# Reading an antibody interface on a DUF503 protein

The target is a DUF503 domain-containing protein from Myxococcota: MHVGICRFTLLISQSHSLKEKRRVLRRVRDKAKALGVTIAEVGAQDTWQRAELAFAVVAGERDRVDTLVAGVVRHCAGLDGAQLVTARREVLAFGDDWYASAADITAAWDDKAAGEGGDLSWVPSAWLSEEEP

The starting binder is an antibody Fv: VH: DVQLQESGPSLVKPSQTLSLTCSVTGDSISSNLWSWIRKFPGNRLEYMGYVEFEDITYYNPSLKSRISITRDTSKNQYYLDLNSVTTEDTATYYCANVNLDYWGQGTLVTVSA VL: DIVLTQSPATLSVTPGNSVSLSCRASQSLAGILHWYQQKSHESPRLLIKYTSDRLSGIPSRFSGSGSGTDFTLSINSVETEDFGMYFCQQQLDLPLTFGGGTKLEIK

Co-folded model of the target and the binder:
Amino acid sequence: MHVGICRFTLLISQSHSLKEKRRVLRRVRDKAKALGVTIAEVGAQDTWQRAELAFAVVAGERDRVDTLVAGVVRHCAGLDGAQLVTARREVLAFGDDWYASAADITAAWDDKAAGEGGDLSWVPSAWLSEEEP
Amino acid sequence: DVQLQESGPSLVKPSQTLSLTCSVTGDSISSNLWSWIRKFPGNRLEYMGYVEFEDITYYNPSLKSRISITRDTSKNQYYLDLNSVTTEDTATYYCANVNLDYWGQGTLVTVSA
Amino acid sequence: DIVLTQSPATLSVTPGNSVSLSCRASQSLAGILHWYQQKSHESPRLLIKYTSDRLSGIPSRFSGSGSGTDFTLSINSVETEDFGMYFCQQQLDLPLTFGGGTKLEIK
């Protein structure tokens, strides 16, 4: 599992108020939503001509994360009234250790049962099948 | 039509300050971010920095102690000052917008005793 | 800083032939890579944005491709006006950086 985090900076040309900036950002948010992501403003909030925006994507493969990030940045920066300054991106990799496996759960239960005569009556029998002879 | 034109000295002595002007026509400098880029002999390009709204700047860390980028909205100009130059600062200097799709013609600055 | 390595440094070609110019990045760029042409005594000219988006007015013989760390500028049927320097540039992070360039010259 991979998580891509992107922070990008847009120049909001022709903006003369925070209201005009928010109009452009609504279009940016709508474009991002159409691409399947939610964008947050994360900095420079009182500047009319500049927006600091961030989003995250999750995918199984790094190449897929990179493709999603590129698509969001490219299309959001291509809207009238917005120009890309930079787009910083980090990709975090997470292995299967984020989720307990049935074997891990069964091993923990067996350790407790062997040591303390534990109560396994609540565990479905299908989960205990890994201990078959 | 946006046009940018660099001006300033073509020769600067070592240890002096290199000072250049970029004149912008066809747009207000208040409506964009403006950059300086230089090209060394041997065709290596270096992004030097930019100036934005309310005179907020970014400088390449390689130049941070020596570089200053300022602007004058009444003249529609922005400026490069590079302090304590050496012969290694000999280059063609360009002004450009932040997206680097509008460039000036460039000015060769030679640093020589 | 993100390093961009262009190859070859010089490419000699007869007009009418096709060429490919390589740009390799020190880290994935998420496709945020642009291509410039610089002819002798001229300023750089932006050709292609975001790996493959050709700007208006750029001839269709220019095309870009690539992903991750590996990017290519292709020129189909090179014309005499195409000779000069070509640079890739990343806009992922500051400072913005350029490749060392490829000189396209007549064979």

The site spans strand residues L11, R50 and Q83 to R89, and a helix carrying D66, A70, V73 and R74. The prefixes H: and L: mark the antibody's heavy and light chains, each numbered sequentially; unprefixed residues belong to the target. All structures and effects here come from computation, not experiment.

## The light-chain loops and their heavy-chain neighbours

Where does the variant with H:S31->Y and L:D93->W stand relative to the starting design?

Prediction: Level with it. In CDR-L3, tryptophan trades a salt bridge with R88 for packing against C6, V69, A70 and A87 to R89, while H:Y31 loses serine's faint contacts. The pose shifts and the L:D53 salt bridge to R74 goes, so gains and losses may cancel. Neither substitution is kept.

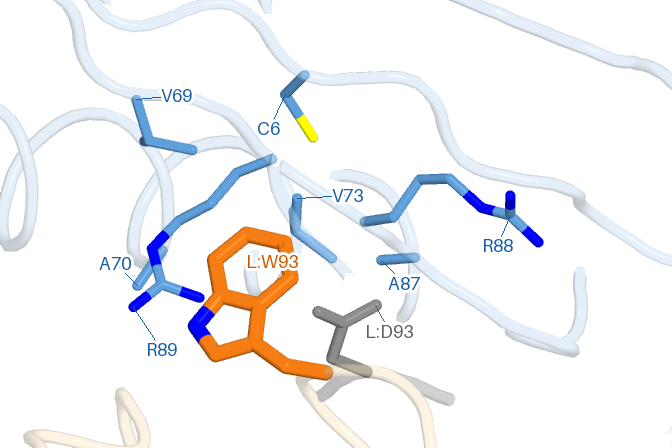
L:D93->W near V69, A70 and R88, with the old binder laid onto the new pose, the old side chain gray, the new one orange and target residues blue. The close-ups each come from a single predicted structure, whose polar contacts are dashed; some don't hold up in repeat predictions, and the text doesn't count them.

After H:F53->I and L:Y50->R, does the binder hold the target more or less avidly?

Prediction: Far less avidly, with no reliable pose. Previously H:F53 rests against L11 and Q49, and L:Y50 against R74 and L84. An arginine beside R74 could be repelled, though either substitution may be responsible.

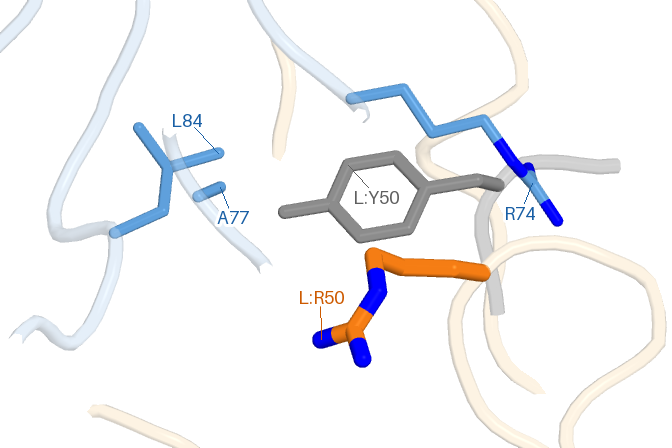
L:Y50->R with R74, A77 and L84.

Is the variant with H:I56->R, H:N99->S and L:L92->Q a downgrade?

Prediction: No, an upgrade, and it becomes the current lead. H:R56 newly grazes T47, and H:S99 preserves the hydrogen bond to Q83. L:Q92 keeps its backbone bond to A87 but loses leucine's packing there and the backbone bond to R88, while L:A30 gains V69. These mixed changes do not clearly explain the gain.

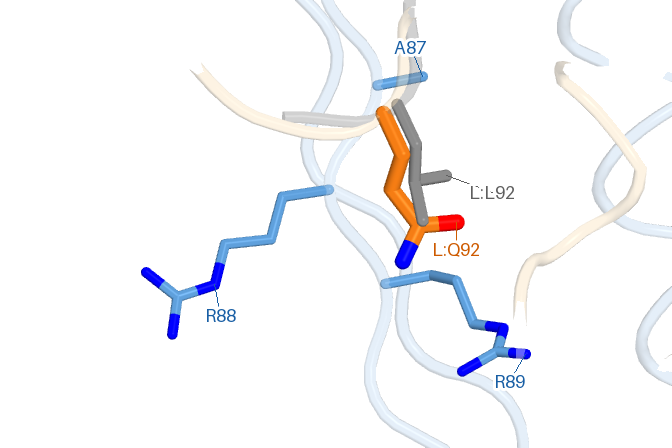
L:L92->Q with A87, R88 and R89.

Would you expect H:Y50->F with H:S99->Y to help the binder engage?

Prediction: No, it should hinder engagement severely; the model finds no dependable pose. H:Y50 only brushes R50 in the current lead, whereas H:S99 bonds to Q83. Tyrosine may be too large for that spot in CDR-H3, but the lost H:Y50 hydroxyl could also matter.

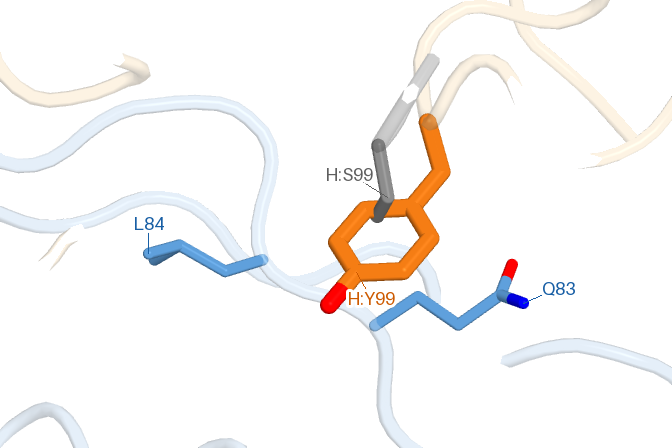
H:S99->Y with Q83 and L84.

## CDR-L1 and the opposite rim

Where does L:S28->A stand against the current lead?

Prediction: Level, and it is not adopted. Alanine loses the side-chain hydrogen bond to R89 but keeps the backbone one, suggesting that the hydroxyl is dispensable.

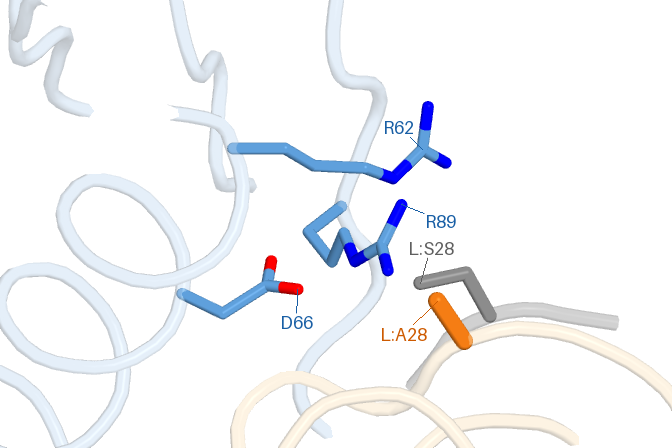
L:S28->A with R62, D66 and R89.

After H:N97->A and L:S28->E, is binding more or less avid?

Prediction: Apparently neither, so the lead stays. Glutamate replaces hydrogen bonds to R89 with salt bridges to R62 and R89, but sits near the like-charged D66. H:A97 loses a slight touch on Q83, and the H:S99 bond to Q83 disappears. These costs may offset the new charge pairs.

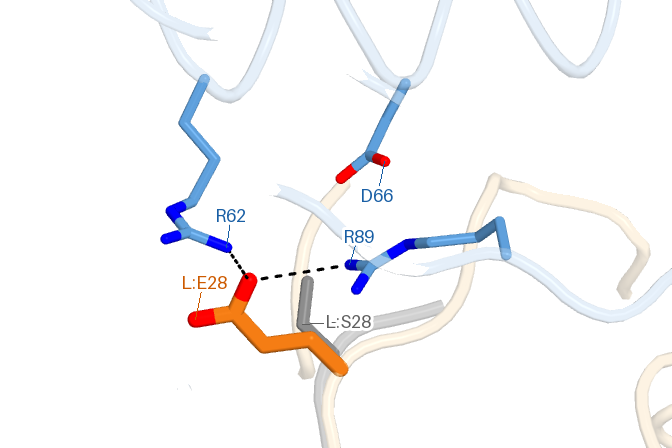
L:S28->E with R62, D66 and R89.

Should H:S31->R be considered a downgrade?

Prediction: No, essentially a lateral move, and it is set aside. Serine in CDR-H1 skims L11 and S13; arginine adds only a glancing contact with Q14, finding no charged partner.

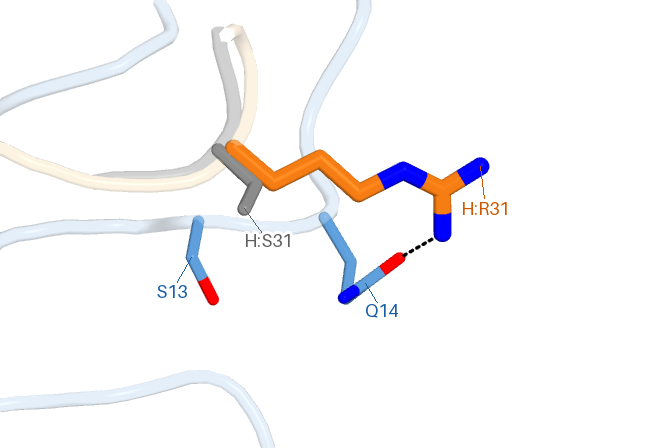
H:S31->R with S13 and Q14.

Would H:E52->W with L:L29->N help engagement?

Prediction: No, it should hinder it. In CDR-H2, tryptophan lies against L11 and R50 but gives up glutamate's salt bridge to R50. L:N29 loses a backbone bond to R89, and H:L33 leaves L11. Packing may be a poor replacement for these polar links.

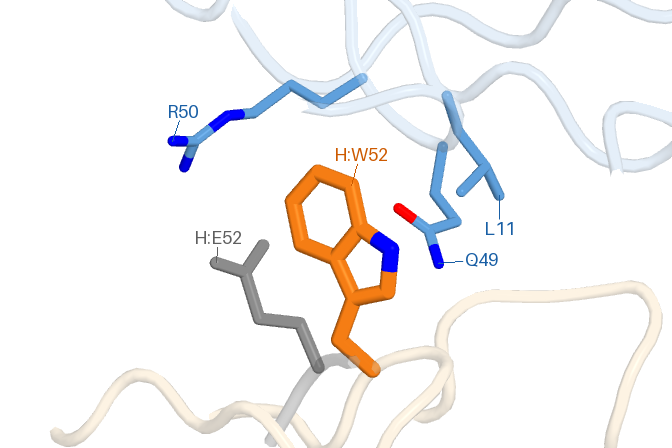
H:E52->W with L11, Q49 and R50.

## The CDR1 loops of both chains

How does the variant with H:I29->T and L:L33->F compare with the current lead?

Prediction: It comes out ahead, and both substitutions carry forward. H:T29 reaches Q14, which isoleucine does not; L:33 makes no lasting target contact with either side chain. Elsewhere H:Y50 gains V85, H:V98 gains Q83 and L:A30 gains D66, while H:N32 leaves L11 and H:L33 leaves V85. The benefit may partly reflect loops settling differently.

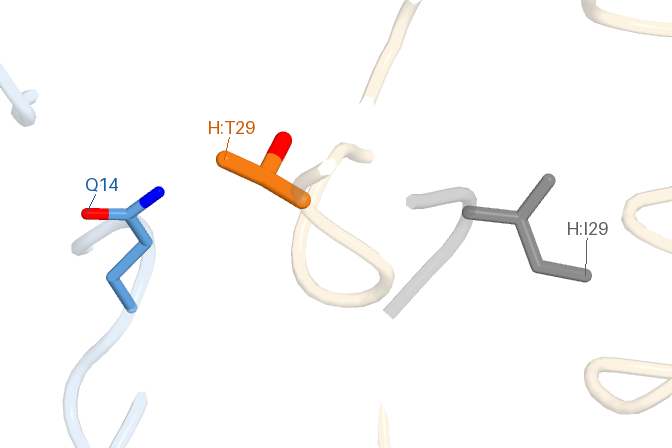
H:I29->T with Q14, the old binder laid onto the new pose.

Does H:L33->G make binding more or less avid?

Prediction: More avid, it seems, giving a new lead. Leucine presses against L11, whereas glycine only grazes L11 and Q83, and H:R56 now meets R50. Removing the side chain may give neighbouring residues room to fit, or let CDR-H1 bend more easily.

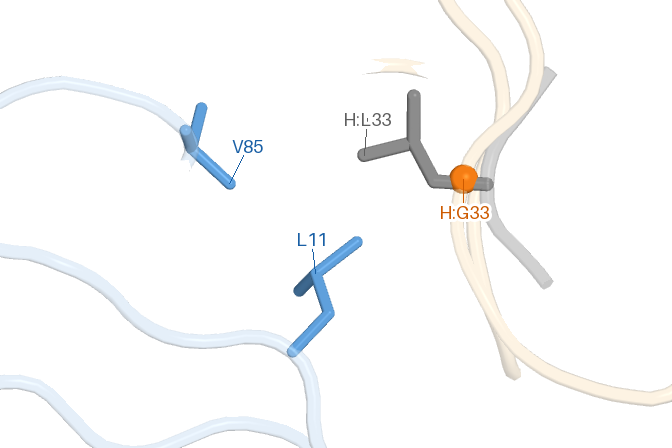
H:L33->G with L11 and V85.

Is L:G31->T a downgrade from the current lead?

Prediction: Yes, a downgrade. Glycine lightly touches A70, and threonine adds only a faint contact with D66. The contacts explain little, though a branched side chain may strain this loop beside the helix.

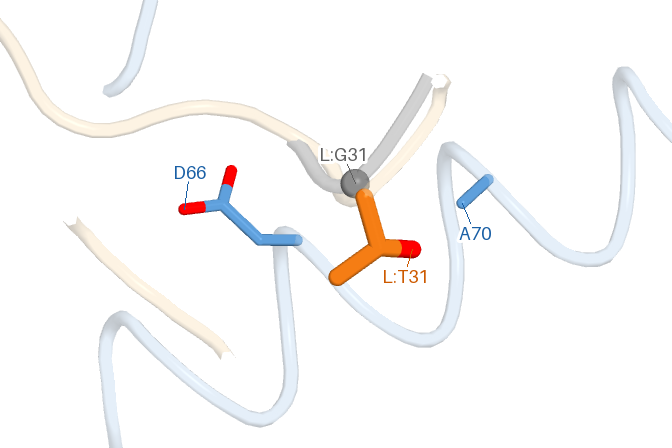
L:G31->T with D66 and A70.

Would you expect H:N32->S with H:R56->K to help?

Prediction: No, engagement seems unaffected, and neither is kept. H:S32 stays against S13 but loses asparagine's bond to Q83, which H:S31 now supplies, perhaps compensating. Lysine, like arginine, lies against R50 with like charges close together.

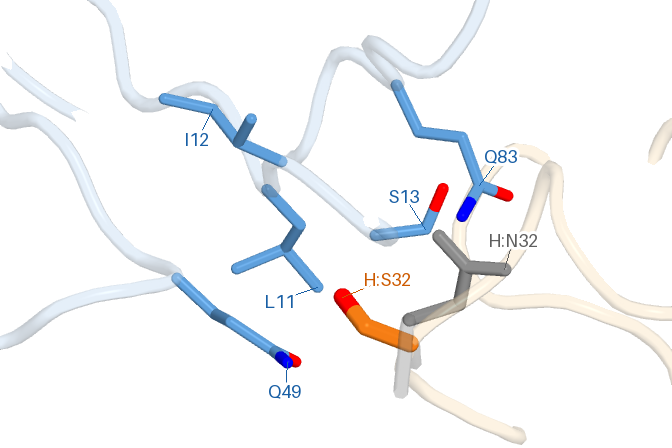
H:N32->S with L11, S13 and Q83.

## CDR-L3 and the surrounding loops

Where does L:L94->F stand relative to the current lead?

Prediction: Level, so leucine stays. Phenylalanine keeps the T86 contact and adds V85, which L:Q91 also gains. Extra packing on this strand apparently brings little.

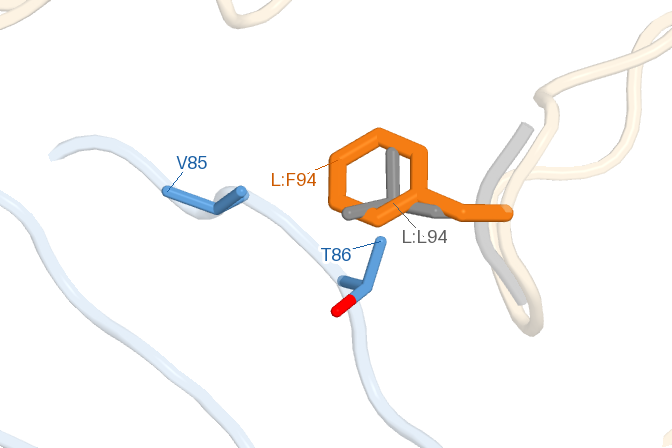
L:L94->F with V85 and T86.

After H:F53->N and L:L94->W, does the binder engage more or less avidly?

Prediction: More avidly, and this pair joins the lead. H:N53 turns packing against Q49 into a hydrogen bond. L:W94 leaves T86 for E132 and P133 at the target's C-terminus, where proline offers a good surface for an aromatic ring. H:N32 gains bonds to the backbones of I12 and Q49, and now holds Q83 through its own backbone. Either substitution, or both, could drive the gain.

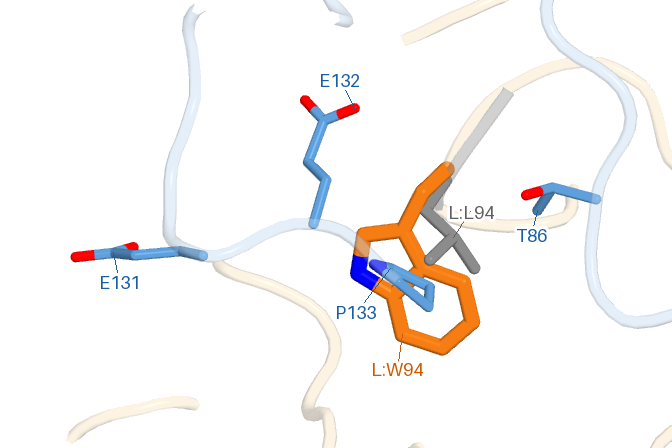
L:L94->W with T86, E132 and P133.

Should the variant with H:V98->W, L:S28->D and L:I32->W be considered a downgrade?

Prediction: Yes, a large one, with no credible pose. In the lead, H:V98 fits against L11 and V85, L:I32 against A70, V73 and A87, and L:S28 bonds to R89. Since alanine and glutamate are tolerated at L:28, crowding by one or both tryptophans is the likelier cause.

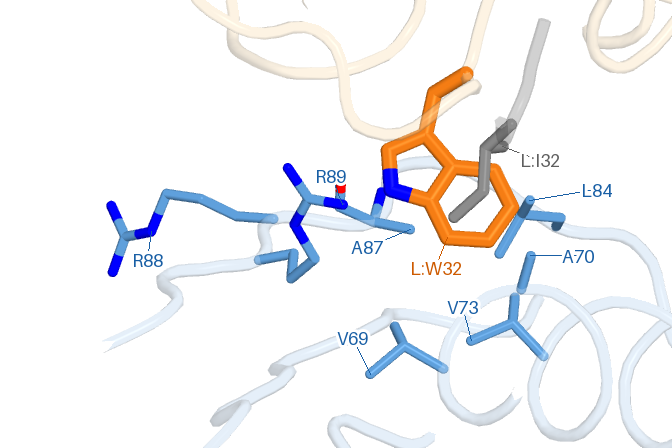
L:I32->W with A70, V73 and A87.

Would H:S99->A with L:W94->I help the binder engage?

Prediction: No, it should hinder it. H:A99 keeps its backbone bond to Q83 but loses the bond to the L84 backbone. L:I94 contacts T86 instead of E132 and P133, while H:Y50 loses P133 and H:Y58 loses R50. Both the hydroxyl and the hold on the C-terminus may contribute.

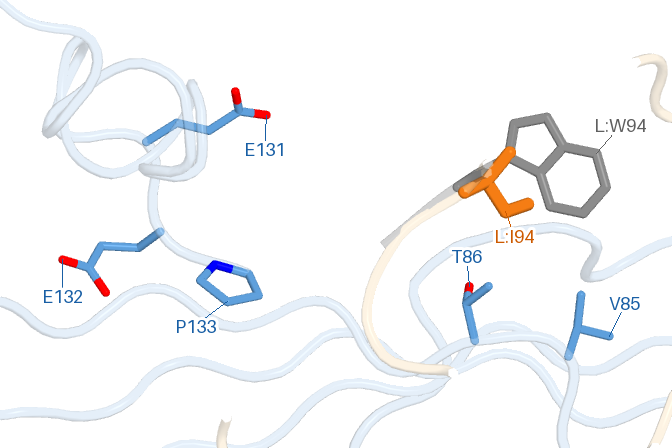
L:W94->I with T86, E132 and P133.

Where does the variant with H:G33->A and L:L29->A stand against the current lead?

Prediction: Behind it. H:A33 adds a slight touch on S13, L:A29 gains a backbone bond to R89, and H:N53 bonds to the S13 backbone. However, H:N32 loses its backbone-mediated bonds to I12, Q49 and Q83, regaining only a side-chain bond to Q83. Even a methyl group may displace CDR-H1, though the pair leaves this unproven.

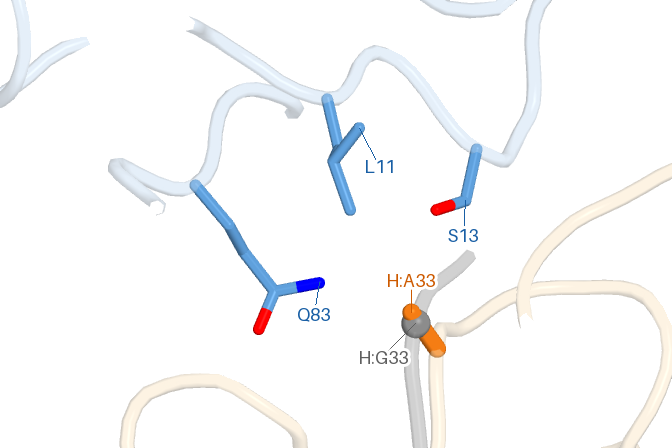
H:G33->A with L11, S13 and Q83.

## The whole interface

The best design is the lead completed by H:F53->N and L:L94->W. It also carries H:I29->T, H:L33->G, H:I56->R, H:N99->S, L:L33->F and L:L92->Q, and is predicted to bind far better than the start, with a confidently modelled interface.

Its sequence is: VH: DVQLQESGPSLVKPSQTLSLTCSVTGDSTSSNGWSWIRKFPGNRLEYMGYVENEDRTYYNPSLKSRISITRDTSKNQYYLDLNSVTTEDTATYYCANVSLDYWGQGTLVTVSA VL: DIVLTQSPATLSVTPGNSVSLSCRASQSLAGIFHWYQQKSHESPRLLIKYTSDRLSGIPSRFSGSGSGTDFTLSINSVETEDFGMYFCQQQQDWPLTFGGGTKLEIK

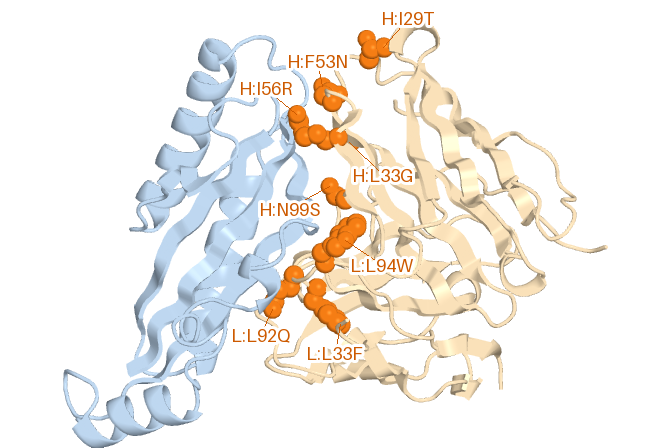
The final complex, with the target pale blue, the binder pale orange and side chains that differ from the start as orange spheres.

The predictions favor hydrogen bonds along the strand from Q83 to A87, made by H:N97, H:S99, L:Q91 and the backbones of H:V98 and L:Q92. Compact hydrophobic side chains at H:V98 and L:I32 cover L11, V85 and the helix face, with aromatic L:Y50 against R74 and L84. Acidic H:E52 and L:D53 pair with R50 and R74.

They also favor glycine at H:33 and L:31, the clearest single-substitution results. With less certain individual credit, they favor polar H:N53 beside Q49 and a broad ring at L:94 that reaches P133. L:28 and H:31 tolerate varied side chains without benefit.

The changes to avoid, mostly inferred from combined substitutions, are large aromatics at H:98, H:99 or L:32, positive charge facing R74, and loss of the acid facing R50.